Q: What surface of the target does this binder cover?

A: A patch of helices and adjoining loops on methylated-DNA--protein-cysteine methyltransferase from Dermatophagoides. All structures and binding effects discussed here are computed, not measured.

Q: The target sequence is: MDCKMIRINLSTPICLLEITSCTNGLHTIKRIEQSFNQKIYHLNDTENIDNKSYPKSLIQAFNWFRQYFDNNYGQPDLDLYDLMKNNKLLCRKIQLTNFKRKTYLELLKNIQYGQCSSYSELSKMVINNNHSARAIGTVMKNNPLIIMIPCHRIIKKSGIIGKYAGEEDPMKRWLIEHEKTTTIKPRK

The starting 67-residue minibinder is: MTEQEKIVIDVLELMMEQMKEVFEKVKEKAKNGDEEKALELLEELIEDIENSVKIMKYLKKLMKKRQ

How do they meet?

A: The binder's first helix lies against target Asn98, Phe99, Ile127 and Thr138. Its second reaches the target's His131 loop and Arg134.

Q: Is the E44M design going to bind the target worse?

A: No, it is predicted to bind about equally. Glu44, on the binder's second helix, forms a salt bridge with target Arg134. Methionine gives up the charge pairing but still rests against the arginine, while binder Asn51 gains a hydrogen bond to target His131. The starting design remains the parent.

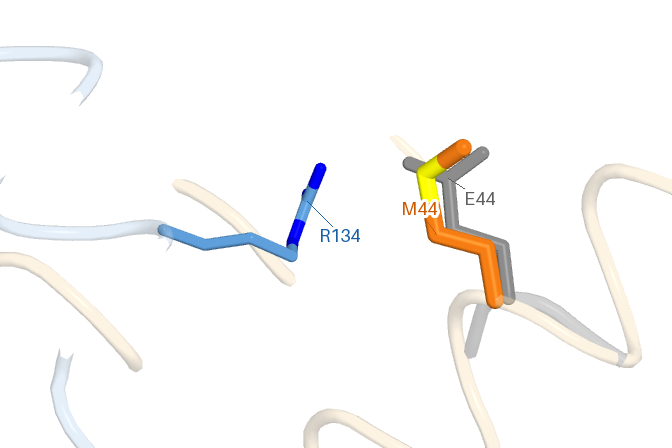
E44M beside target Arg134, with the old side chain gray, the new one orange and the target residue blue. In every panel, a dashed line is a polar contact in that particular model; the description keeps to bonds found in a majority of the models.

Q: Judge I55Q: does binding drop?

A: No, predicted binding holds steady. Ile55, on the binder's second helix, lies against target Asn129 and His131. Glutamine keeps the histidine contact and hydrogen-bonds to the asparagine, apparently an even trade. The parent stays.

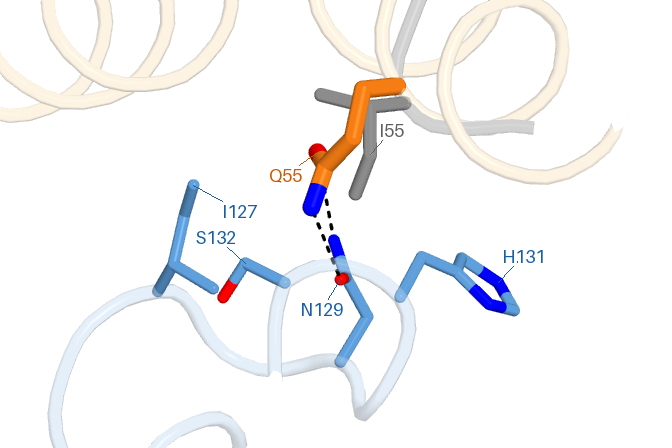
I55Q with target Ile127, Asn129, His131 and Ser132.

Q: Does D10F confer improved recognition of the target?

A: No, predicted recognition worsens sharply. Asp10, on the binder's first helix, hydrogen-bonds to the backbone of target Asn98 and Phe99, and to the Asn98 side chain. Phenylalanine touches target Thr97 and Phe99, but its ring cannot replace those bonds, which probably explains the loss.

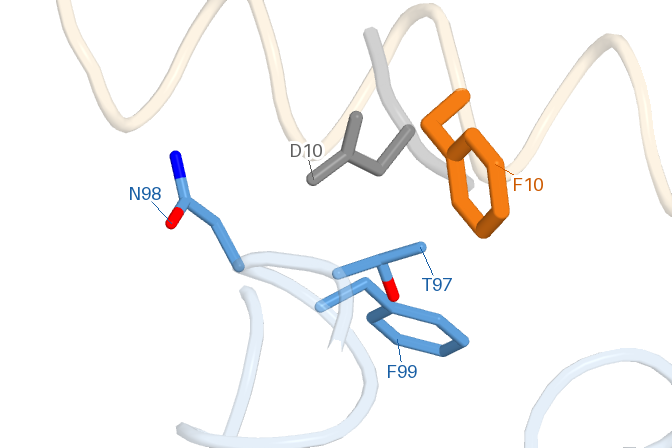
D10F with target Thr97, Asn98 and Phe99.

Q: Predict the consequence of I55V for target engagement.

A: Probably stronger engagement. Valine, one carbon smaller, stays against target His131 and leaves Asn129, while binder Gln4 gains a hydrogen bond to the backbone of target Val126. Less bulk may let the binder settle more comfortably beside the loop. This design becomes the parent.

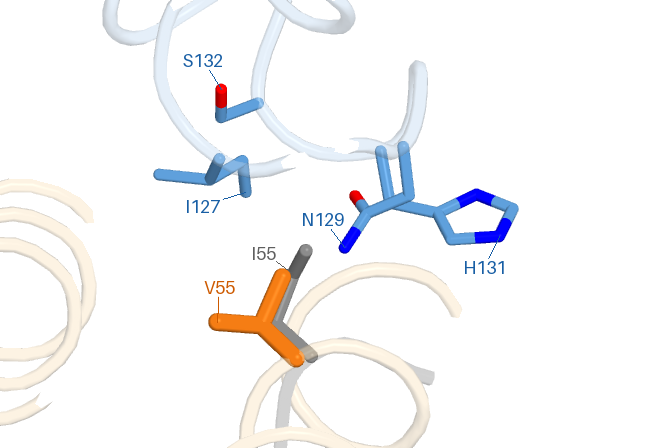
I55V with target Ile127, Asn129, His131 and Ser132.

Q: Would N51D hurt how this binder sticks?

A: Yes, it's predicted to hurt. Asn51, on the binder's second helix, rests against target His131, and aspartate adds a hydrogen bond there. However, binder Gln4 and Tyr58 lose their bonds to target Val126 and Asn128, which may outweigh the local gain.

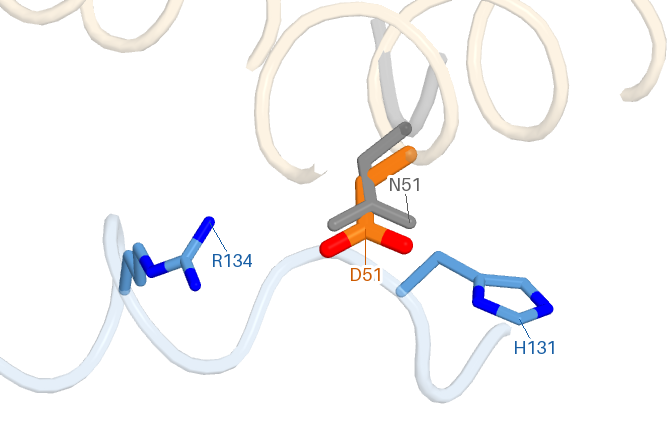
N51D with target His131 and Arg134.

Q: Is E44M, now alongside I55V, a poorer binder than the parent?

A: No, it is predicted to be a better one. The salt bridge to target Arg134 disappears, and methionine only grazes that residue. The bridge seems dispensable, but the contacts don't explain why the swap helps here when it is neutral in the starting design. The parent now carries E44M/I55V.

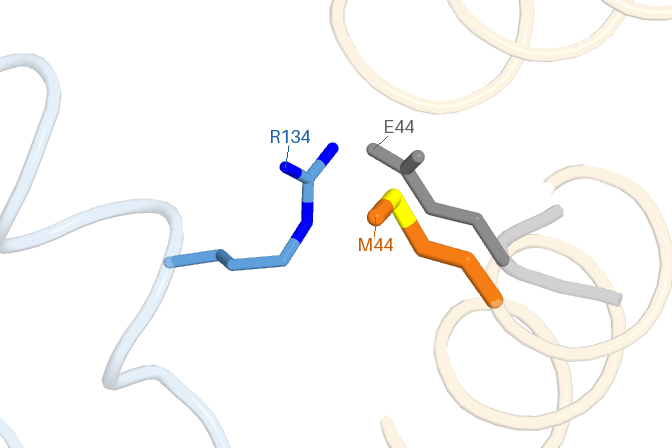
E44M beside target Arg134.

Q: Is the E3N design going to bind worse?

A: Yes, worse in the predictions. Glu3, early in the binder's first helix, just brushes target Asn98, and the shorter, neutral asparagine makes no lasting contact. So faint a contact offers little explanation.

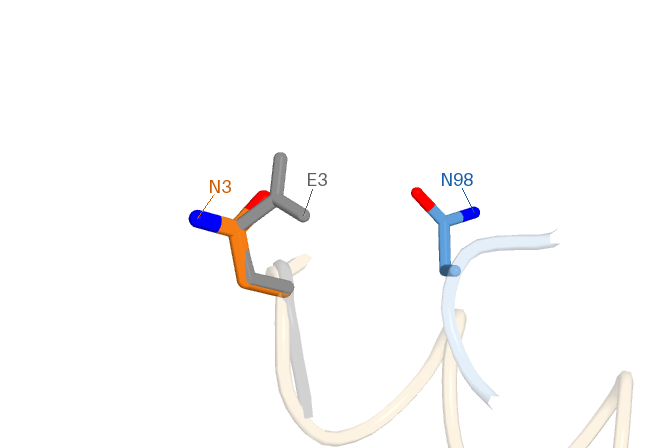
E3N near target Asn98.

Q: Judge I7L: does binding drop?

A: Yes, predicted binding drops steeply. Ile7, on the binder's first helix, nestles against target Asn98, Phe99 and Lys102. Leucine is the same size but branches farther from the backbone, and it loses Phe99. Binder Lys6 and Asp10 also lose contact with target Asn98 and Thr97, respectively. Shape appears to matter beyond hydrophobicity.

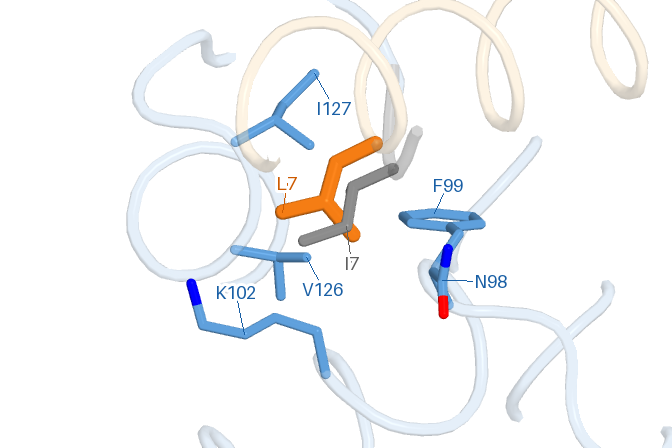
I7L with target Asn98, Phe99, Lys102, Val126 and Ile127.

Q: Does I7N improve recognition?

A: No, recognition is expected to be far worse. The binder cannot be placed reliably, so its new contacts are unknown. A small polar amide is presumably a poor substitute for isoleucine against the ring of target Phe99.

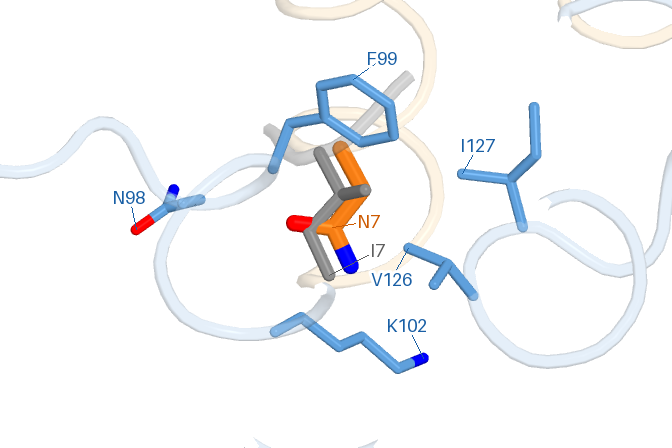
I7N with target Asn98, Phe99, Lys102, Val126 and Ile127.

Q: Predict what E35L does to engagement.

A: Probably no change. Neither glutamate nor leucine at this position on the binder's second helix makes a lasting target contact, so removing the charge seems to matter little. The parent keeps glutamate.

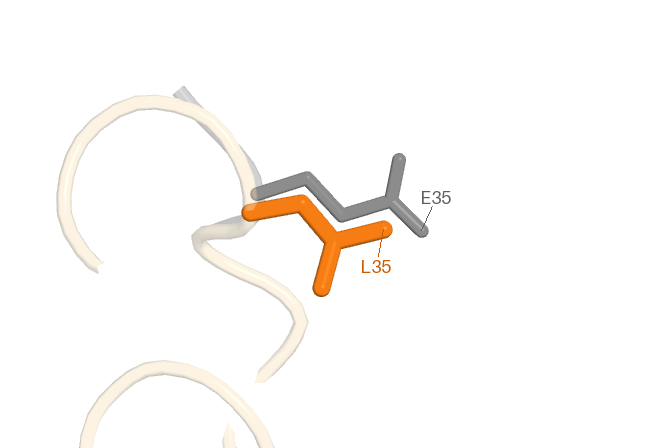
E35L, with no target residue near enough to be drawn.

Q: Would D10H/N51T hurt how the binder sticks?

A: Yes, it's predicted to hurt badly. In the parent, binder Asp10 bonds to the backbone of target Asn98 and Phe99, and binder Asn51 touches target His131. No dependable arrangement emerges after the swaps. Losing the aspartate is a plausible cause, given D10F, but the two effects cannot be separated.

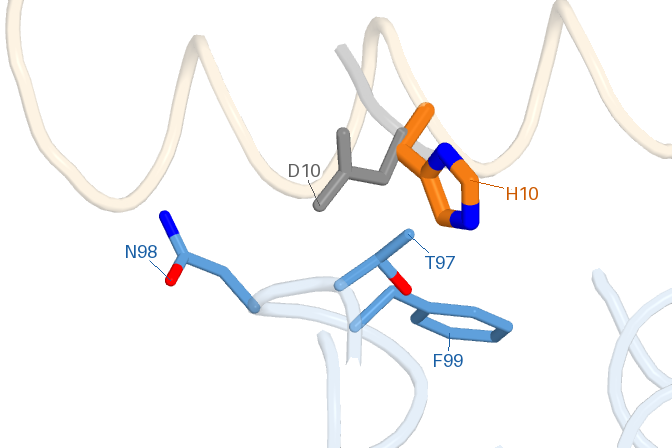
D10H with target Thr97, Asn98 and Phe99.

Q: Is I7S/D10L a poorer binder than the parent?

A: Yes, far poorer by prediction, and its position on the target is uncertain. Serine removes most of the hydrocarbon that meets target Phe99, while leucine's side chain cannot hydrogen-bond to the target backbone. Either swap, or both, could be responsible.

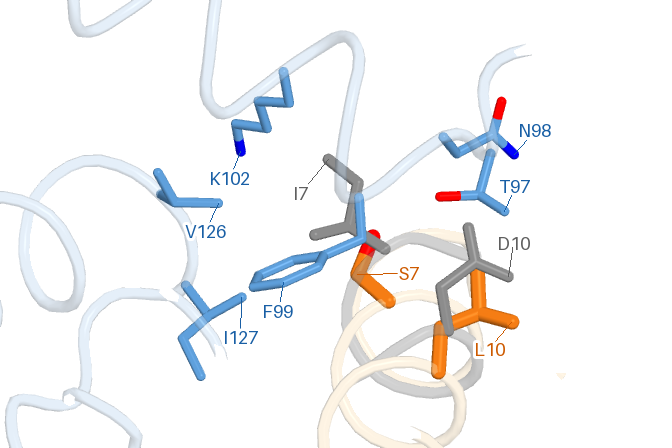
I7S/D10L with target residues including Thr97, Asn98, Phe99 and Lys102.

Q: Is the I7Y design going to bind worse?

A: Yes, it is predicted to bind much worse. Like leucine, tyrosine keeps target Asn98 and Lys102 but loses Phe99. In both designs, binder Gln4 moves its hydrogen bond from the backbone of target Val126 to that of Ile127, suggesting that the helix shifts around an ill-fitting side chain.

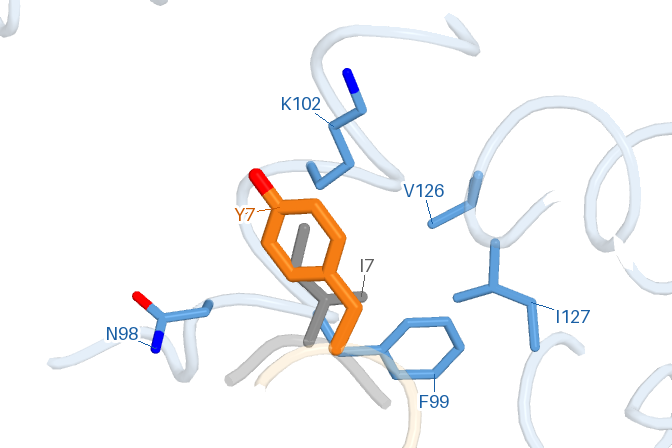
I7Y with target Asn98, Phe99, Lys102, Val126 and Ile127.

Q: Judge V11F: does binding drop?

A: Yes, computed binding falls a long way. Val11, on the binder's first helix, touches target Phe99, and phenylalanine also reaches Ile127, Ser132 and Ala135. Yet binder Asp48 and Val55 lose their packing against target Arg134 and His131, and binder Gln4 loses its bond to target Val126. The ring may wedge the surfaces apart.

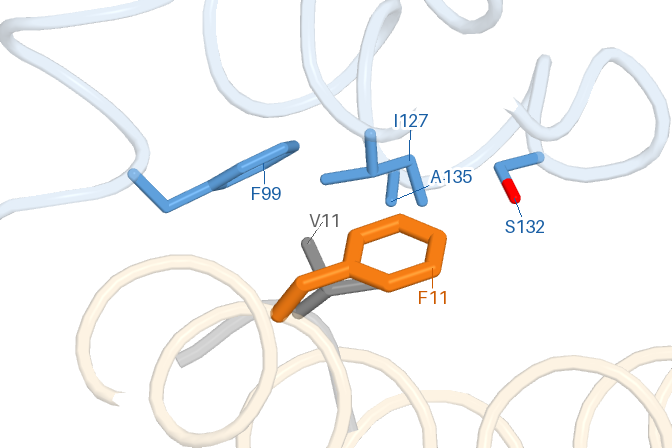
V11F with target Phe99, Ile127, Ser132 and Ala135.

Q: Does V11A/K54H confer improved recognition?

A: Yes, predicted recognition improves. Binder Ala11 still touches target Phe99, and His54, on the second helix, meets target His131 as lysine does. Binder Asp10, Met15 and Val55 gain packing against target Asn98, Ser132 and Ile127, respectively. Alanine may allow a closer approach, and the histidine rings may suit each other, but neither swap is tested alone. Both join the parent.

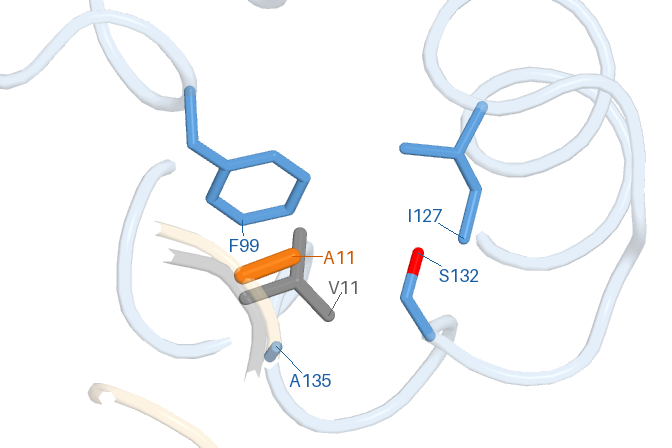
V11A with target Phe99, Ile127, Ser132 and Ala135.

Q: Predict the consequence of L14M/M15N for engagement.

A: Probably much weaker engagement. On the binder's first helix, Met14 keeps leucine's contacts with target Phe99, Ala135 and Thr138 and adds Val139. Binder Met15 rests on target Ser132, whereas asparagine only skims His131, Ser132 and Ala135. Extra flexibility at 14 or lost packing at 15 could be the cause.

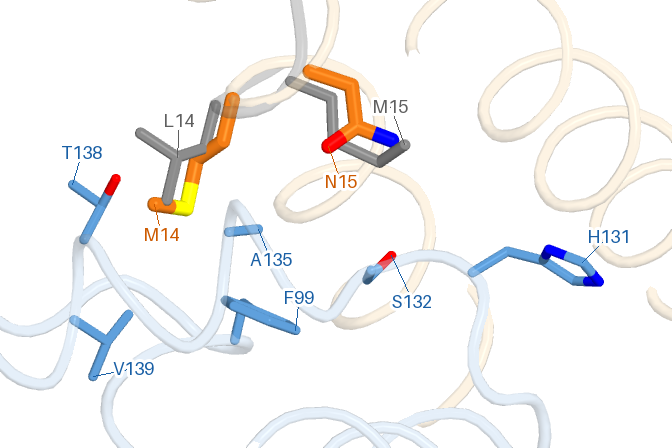
L14M/M15N with target Phe99, His131, Ser132, Ala135, Thr138 and Val139.

Q: Which design comes out best overall?

A: V11A/E44M/K54H/I55V, which is predicted to bind far better than the start and has a confidently modelled interface. Its sequence is: MTEQEKIVIDALELMMEQMKEVFEKVKEKAKNGDEEKALELLEMLIEDIENSVHVMKYLKKLMKKRQ

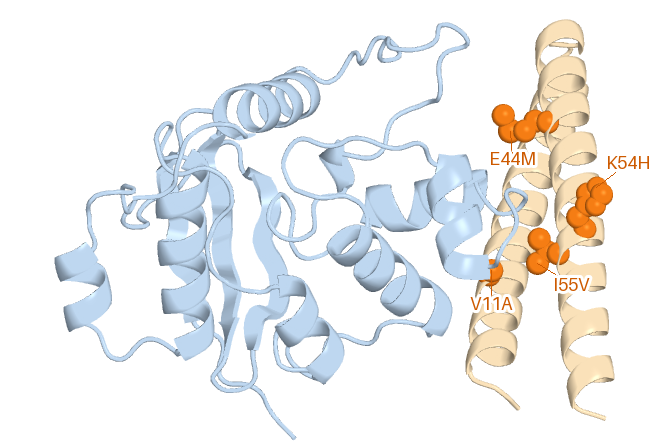
The final complex, with the target pale blue, the binder pale orange and the side chains that differ from the start as orange spheres.

Q: What does this target want from a binder?

A: The predictions favor a close fit around target Phe99: isoleucine at binder position 7, aspartate at 10 to bond with the target backbone, a small side chain at 11, and leucine and methionine retained together at 14 and 15. Beside target His131, they favor binder Asn51 and Val55, with His54 supported only in combination with Ala11. Binder position 44 can do without its charge, while Asp48 keeps a salt bridge to target Arg134.

They disfavor reshaping binder Ile7, replacing Asp10 with a bulky or hydrophobic residue, and putting phenylalanine at 11, aspartate at 51 or asparagine at 3. An added contact is no guarantee of better predicted binding, especially when others are lost elsewhere.